# Side-chain swaps in a nanobody against Leptospira glutaredoxin

The target, a glutaredoxin from Leptospira: MMKLYQFLTCPYCTYVRDEFSKLGLEAGKDFELVEASRGTAGREEVVQLGGLSQVPFLVDGDIKMYESRDIVDYVRTKLKTSKAQ

The starting binder, a nanobody (VHH): QLQLVESGGGLVQAGGSMRLSCAASGTIANYGMGWHRQAPGKQRELVARIFAGIIYYDDSVKGRFTISRDNTKNTVYLQMNSLKVEDTAVYYCAASLVYSRPREDNFDYWGQGTQVTVSS

Predicted structure:
Amino acid sequence: MMKLYQFLTCPYCTYVRDEFSKLGLEAGKDFELVEASRGTAGREEVVQLGGLSQVPFLVDGDIKMYESRDIVDYVRTKLKTSKAQ
Amino acid sequence: QLQLVESGGGLVQAGGSMRLSCAASGTIANYGMGWHRQAPGKQRELVARIFAGIIYYDDSVKGRFTISRDNTKNTVYLQMNSLKVEDTAVYYCAASLVYSRPREDNFDYWGQGTQVTVSS
Repeated sequence: MMKLYQFLTCPYCTYVRDEFSKLGLEAGKDFELVEASRGTAGREEVVQLGGLSQVPFLVDGDIKMYESRDIVDYVRTKLKTSKAQ
Repeated sequence: QLQLVESGGGLVQAGGSMRLSCAASGTIANYGMGWHRQAPGKQRELVARIFAGIIYYDDSVKGRFTISRDNTKNTVYLQMNSLKVEDTAVYYCAASLVYSRPREDNFDYWGQGTQVTVSS
């Protein structure tokens, strides 16, 4: 299950959550939301895994990525590949 | 430790085509793979990158260059068409562990480079 490191009031995180919803993805079912506001354990995980204190941050197996728009593009492409099989 | 070896460089006339290859010593499926180039007296620049199905091209090569990968052969390619004298450079293959903005990428592994020379 992929993890989205984010916090509720982050505008870039909101964009990702909204686009995931449009793609039919449900938090807790298709992906996990991880709390990652400044000073949280989730933010420390982001820095440890990715090297930058920046959210939204996606972990999908070995794939680790920043950038809200690119995260959405990655997931959109992944869903197309899964549907095609 | 991933090792990267470029091949396919050489001399080509302007307007011609050339394909570069980058052989990796291990699996590349989960890496971002990029091609950089460095012309004499200039800074090394990212030319193309493929990471997690997302492809980036520098504006100077869009429509002329195509990056691709074959994960079963652990190989990355750069197809270069409609070559210009300005494309003359040493081309480097590189791999990154974490996706970020193309110009802010921190590539973790680098090849030694292959020379591409475009004559007019």

The site comprises the target's Ile63–Met65 strand, the adjoining loop residues Asp62, Tyr66 and Glu67, the helix bearing Asp70 and Tyr74, and the region around Gly50. All structures and binding changes here are computed predictions, not observations. Numbering is sequential along each chain, not by an antibody scheme. Each variant is made from, and compared with, the best binder so far, called the reference.

Variant 1. A52V+G53N+S100G alters CDR2 and CDR3. Ala52 rests on target Ile63 and Tyr74, Gly53 has no steady partner, and Ser100 grazes target Tyr66 and Glu67. When these swaps are applied, binding is predicted to weaken. No reliable pose emerges, though glycine may leave CDR3 too flexible.

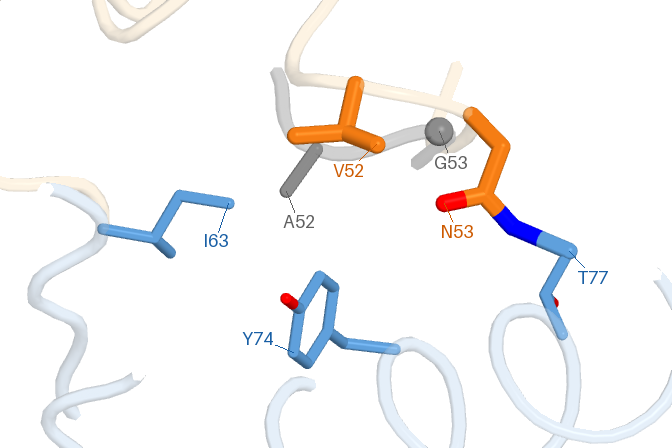
A52V and G53N near target Ile63, Tyr74 and Thr77, with old side chains gray, new ones orange and target residues blue. Only one of the repeated predictions is pictured each time, with dashes for its possible hydrogen bonds; a bond that most other predictions lack is treated as absent in the text.

Variant 2. F51W+A52Y+V98W enlarges Ala52, its neighbour Phe51, which brushes target Ile63, and Val98, which nestles against target Gly50, Lys64 and Tyr66. With these swaps, the predicted hold loosens greatly. The binder finds no clear placement, perhaps because the larger rings do not fit.

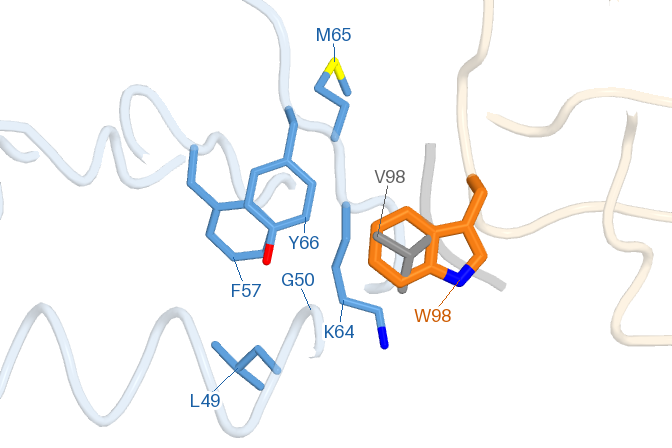
V98W among target Gly50, Lys64 and Tyr66.

Variant 3. A52V+S100G+R101S changes Ala52, Ser100 and Arg101, which forms a salt bridge with target Glu67. Were the binder to take these on, the expected result would be a large loss of binding. The pose is uncertain; added flexibility and the missing charge could both contribute.

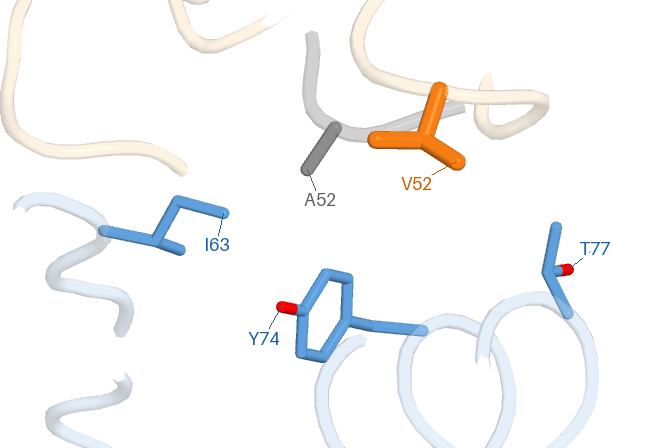
A52V beside target Ile63, Tyr74 and Thr77.

Variant 4. A52I+V98H+S100V replaces the packed Ala52 and Val98 and the lightly engaged Ser100. When it is applied, modelled contact weakens sharply. No dependable pose remains, and polar histidine may fit poorly where valine sat.

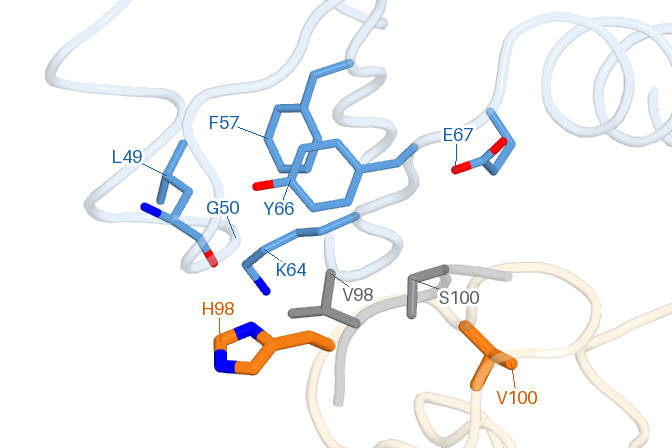
V98H and S100V laid onto the reference pose, near target Gly50, Lys64, Tyr66 and Glu67.

Variant 5. F51L+I54N+L97I changes Phe51, along with Ile54, which lies against target Asp70, and Leu97, which skims target Lys64. The predicted hold becomes far looser. The pose is unresolved, but reduced hydrophobic surface in CDR2 is a plausible cause.

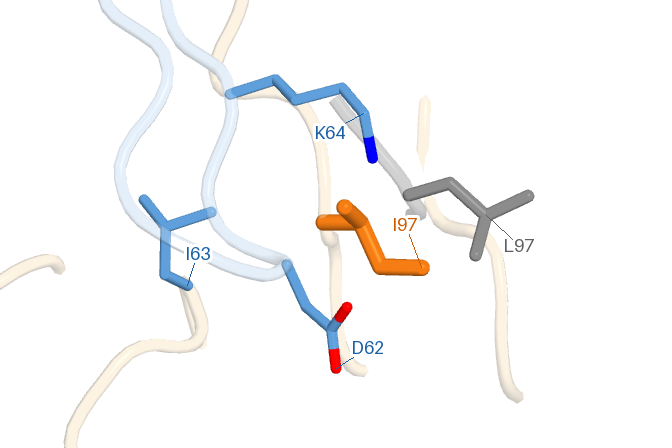
L97I near target Asp62, Ile63 and Lys64.

Variant 6. N30Y+V98K+S100D puts charges in place of Val98 and Ser100 and replaces CDR1's Asn30, which hydrogen-bonds to target Asp62. The computed result is a large loss of binding, with no settled pose. Burying lysine where valine packed may be costly.

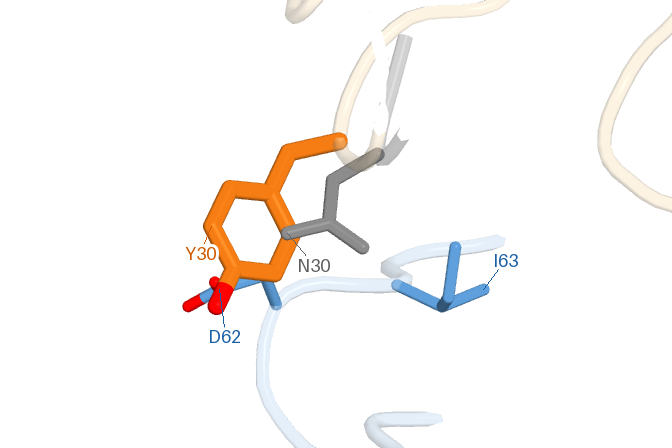
N30Y laid onto the reference pose, beside target Asp62 and Ile63.

Variant 7. N30Y+F51H+Y99T changes Asn30, Phe51 and Tyr99. Tyr99 makes backbone-to-backbone hydrogen bonds with target Lys64 and Tyr66, lies against Met65, Glu67 and Asp70, and hydrogen-bonds to Asp70. When the swaps are applied, binding is expected to weaken greatly. No pose is trustworthy; threonine probably cannot fill the ring's space.

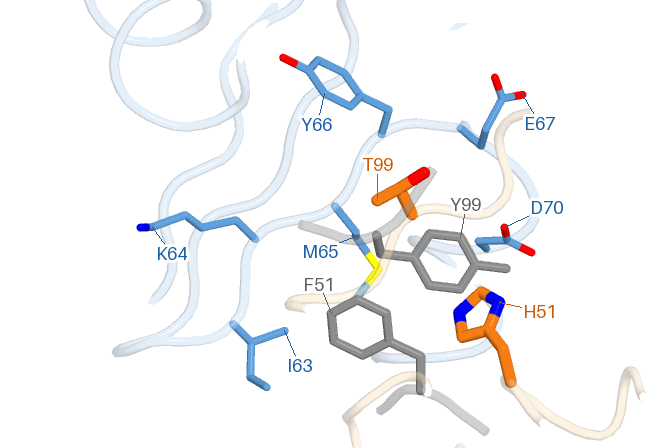
Y99T and F51H with target Ile63, Met65, Glu67 and Asp70.

Variant 8. L97D+V98H+R101A replaces two hydrophobic residues by target Lys64 and the arginine paired with target Glu67. With these swaps, the modelled hold loosens severely. The binder has no clear position, and lost packing cannot be separated from lost charge pairing.

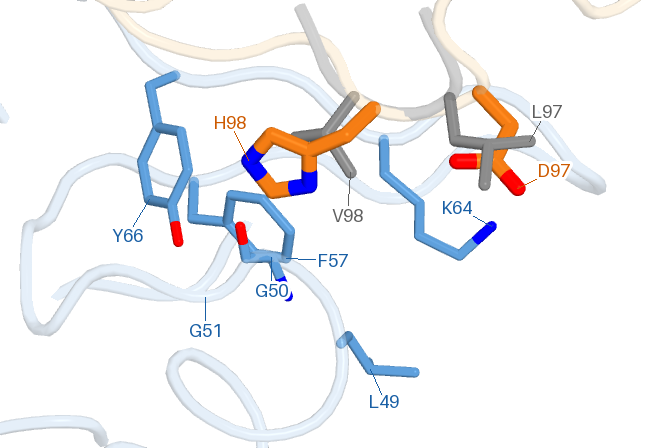
V98H and L97D laid onto the reference pose, near target Gly50, Lys64 and Tyr66.

Variant 9. F51M+I54N+Y99F changes Phe51 and both partners of target Asp70, Ile54 and Tyr99. Were the binder to adopt it, the predicted loss of binding would be large. No reliable pose results. Phenylalanine lacks tyrosine's hydrogen-bonding hydroxyl, but I54N, shared with variant 5, is also suspect.

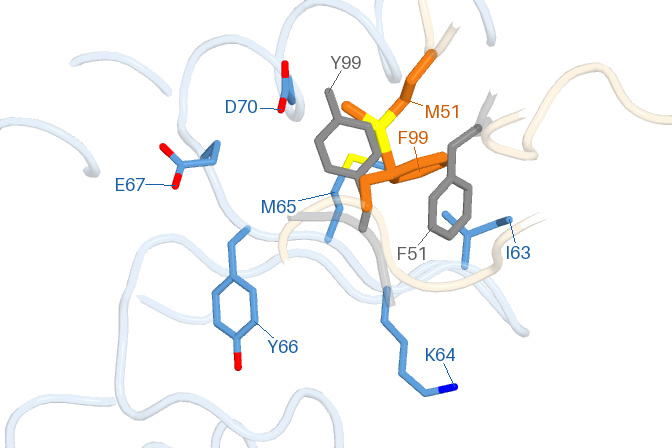
Y99F and F51M near target Ile63, Met65 and Asp70.

Variant 10. A52V+G53N+R101S revisits Ala52, on target Ile63 and Tyr74, the unengaged Gly53, and the salt-bridging Arg101. When it is applied, contact is predicted to strengthen, and this becomes the reference. Val52 rests on target Tyr74, Asn53 hydrogen-bonds to target Thr77, and Ser101 only grazes target Glu67. Binder Asn30 and Phe51 gain packing against target Ile63, and Phe51 also against Met65. These gains apparently outweigh the salt bridge. Variant 1 shares both CDR2 swaps, so its loss probably reflects S100G, the retained Arg101, or both.

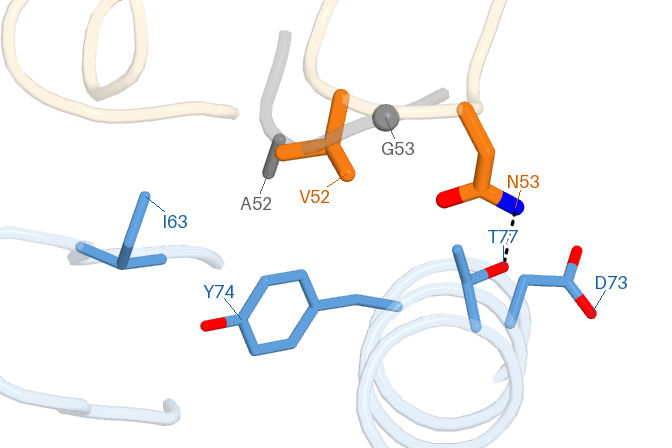
A52V and G53N facing target Ile63, Tyr74 and Thr77.

Variant 11. N53R+I54L+S101R changes the binder residues at target Thr77, Asp70 and Glu67, respectively. With these swaps, the predicted hold loosens. The salt bridge returns, but Arg53 meets Thr77 without a hydrogen bond, Leu54 makes only glancing contacts, and binder Glu104 leaves target Leu52. A poorer fit along the helix may be responsible.

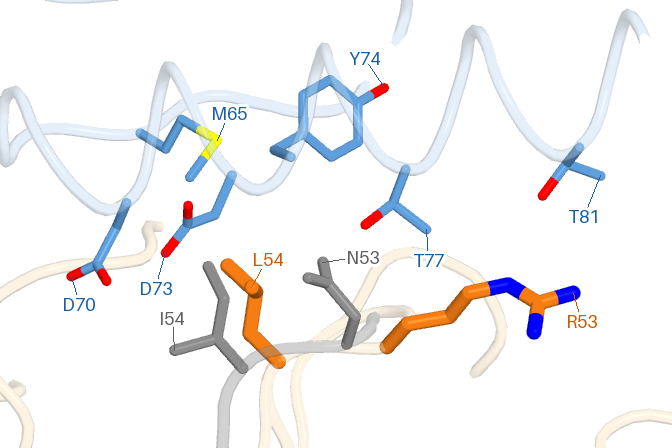
I54L and N53R along target Asp70, Tyr74 and Thr77.

Variant 12. A29I+S101R+E104Y replaces Ala29, which has no steady contact, Ser101, by target Glu67, and Glu104, on target Leu52. The expected result is a loss of binding. Ile29 stays free, Arg101 regains the salt bridge and Tyr104 keeps the packing, so the contacts do not explain it.

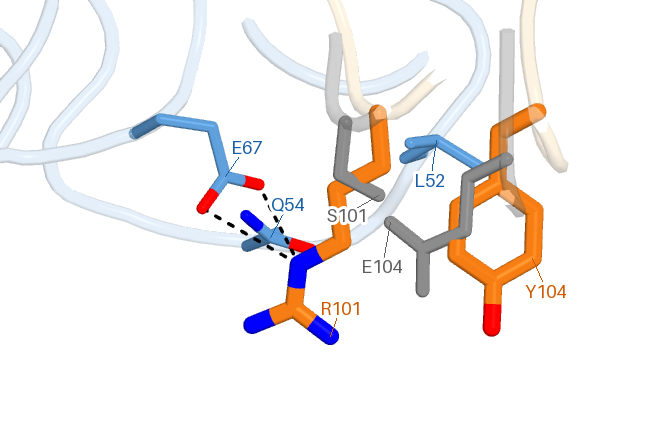
S101R and E104Y near target Leu52, Gln54 and Glu67.

Variant 13. Y31N+N53E+E104K alters the unengaged Tyr31 and the partners of target Thr77 and Leu52. When it is applied, modelled binding weakens. Asn31 stays free, Glu53 touches Thr77 without a hydrogen bond, and Lys104 trades its packing for a hydrogen bond to target Gln54. That bond probably does not repay what is lost.

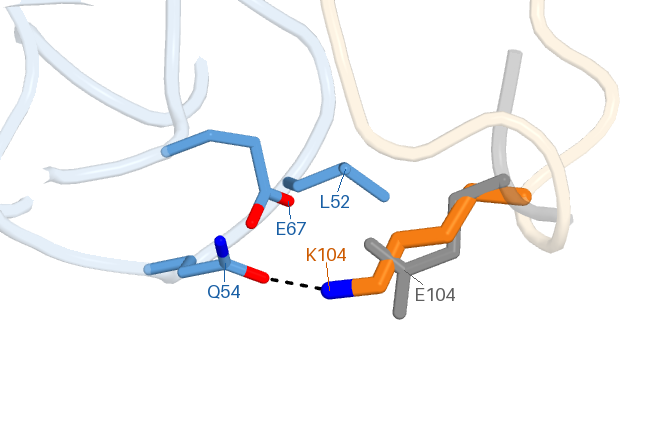
E104K with target Leu52, Gln54 and Glu67.

Variant 14. G32L+E104T+N106R changes Glu104, on target Leu52, and Gly32 and Asn106, neither in steady contact. With these swaps, the predicted hold tightens greatly, and all three pass into the reference. Thr104 still meets Leu52, Arg106 brushes target Gly50 and Gly51, and Leu32 has no steady partner. Binder Ser100 now packs against target Tyr66, while Asn30 stops packing against target Asp62. Such modest changes hardly explain the gain; the swaps may together support CDR3's bound shape.

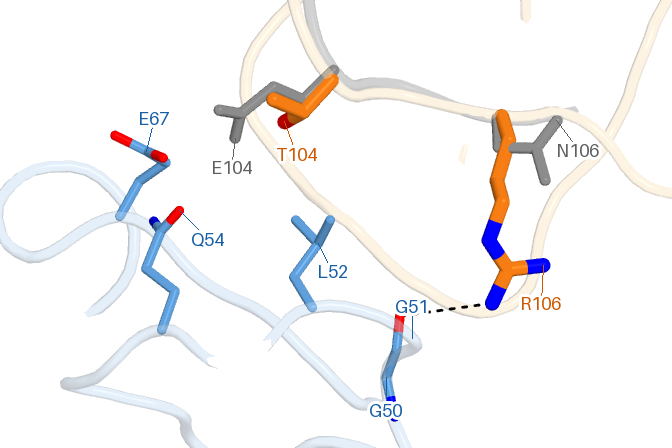
E104T and N106R near target Gly50, Gly51 and Leu52.

Variant 15. S101G+R103S+R106G trims Ser101, now packed against target Glu67, the unengaged Arg103, and Arg106, by the target glycines. Were the binder to take these on, predicted binding would fall steeply. Gly101 only skims Glu67, and Ser103 and Gly106 lack steady contacts, although Asn30 regains target Asp62. Two new glycines may slacken the loop, and the lost positive charge could matter too.

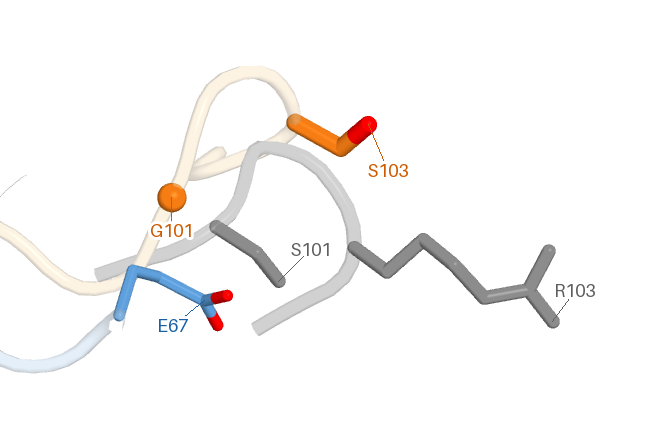
S101G and R103S with target Glu67.

Variant 16. S101G+T104E+R106N changes the partners of target Glu67, Leu52 and the glycines, returning positions 104 and 106 to their starting residues. When it is applied, contact is expected to weaken greatly. Gly101 grazes target Glu67 and Asp70, and neither restored residue makes steady contact. Ser100 loses its packing against target Tyr66, while Asn30 regains target Asp62. Binder Leu32 seems unable to sustain the earlier gain alone, though S101G clouds the comparison.

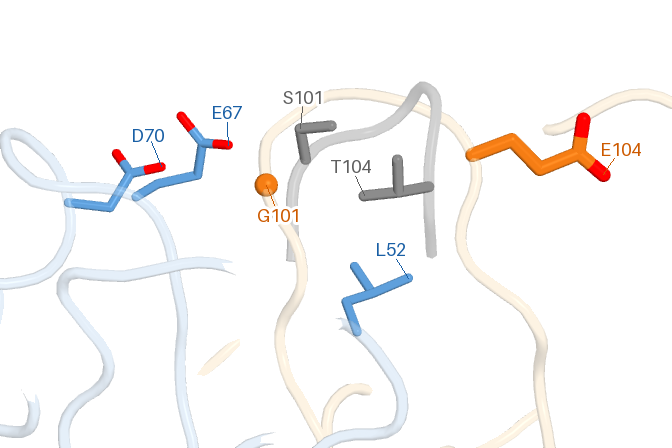
S101G and T104E near target Leu52, Glu67 and Asp70.

Variant 17. V98Y+S101D+R106H replaces Val98, against target Gly50, Lys64 and Tyr66, Ser101, on target Glu67, and the peripheral Arg106. With these swaps, the computed hold loosens sharply. No clear pose remains; tyrosine may crowd valine's niche, and aspartate may repel Glu67.

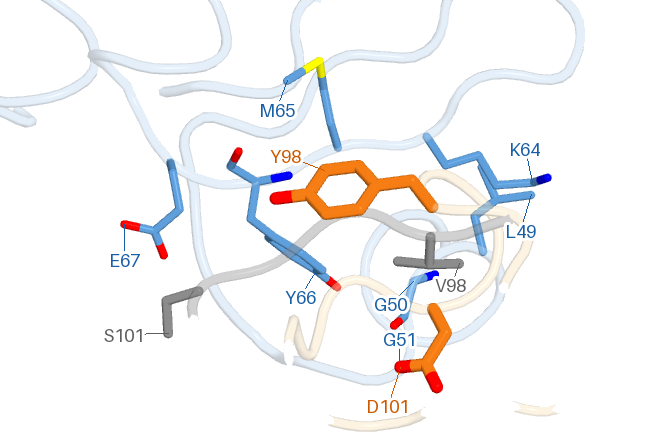
V98Y and S101D laid onto the reference pose, near target Gly50, Lys64, Tyr66 and Glu67.

Variant 18. N53R+I54Y+T104V changes the binder residues on target Thr77, Asp70 and Leu52. The predicted result is a large loss of binding, with no dependable pose. Two bulky side chains may be too much for the face that meets the helix.

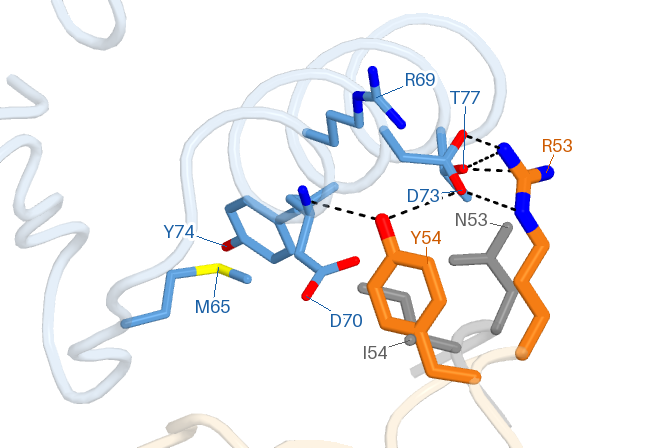
I54Y and N53R along target Asp70, Tyr74 and Thr77.

Variant 14 is the best overall. It carries G32L+A52V+G53N+R101S+E104T+N106R, has a confidently modelled interface, and is predicted to bind far better than the starting design.

Its sequence: QLQLVESGGGLVQAGGSMRLSCAASGTIANYLMGWHRQAPGKQRELVARIFVNIIYYDDSVKGRFTISRDNTKNTVYLQMNSLKVEDTAVYYCAASLVYSSPRTDRFDYWGQGTQVTVSS

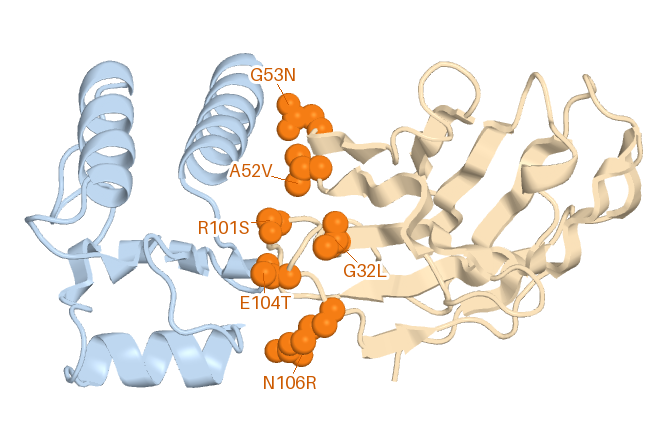
The final complex, with the target pale blue, the binder pale orange and side chains that differ from the start as orange spheres.

Against this target, the predictions favor a CDR3 anchored along the strand. That means compact, hydrophobic Val98 against target Gly50, Lys64 and Tyr66, and Tyr99 supplying backbone pairing, ring packing and a hydrogen bond to target Asp70. Every variant altering either fares far worse, though always alongside other swaps. Small polar residues suit the flanks: Ser100, Ser101 and Thr104 meet target Tyr66, Glu67 and Leu52, respectively.

Elsewhere they favor Asn30 on target Ile63, aromatic Phe51 on target Ile63 and Met65, branched Val52 and Ile54 on target Tyr74 and Asp70, and Asn53 hydrogen-bonding to target Thr77. Leu32 and Arg106 belong to the favored combination, but their separate roles are unresolved.

The predictions argue against bulky or charged residues at binder positions 53 and 98, large rings at 52 and 54, and new glycines in CDR3. A salt bridge to target Glu67 appears dispensable, and neither variant that restores it is predicted to bind better.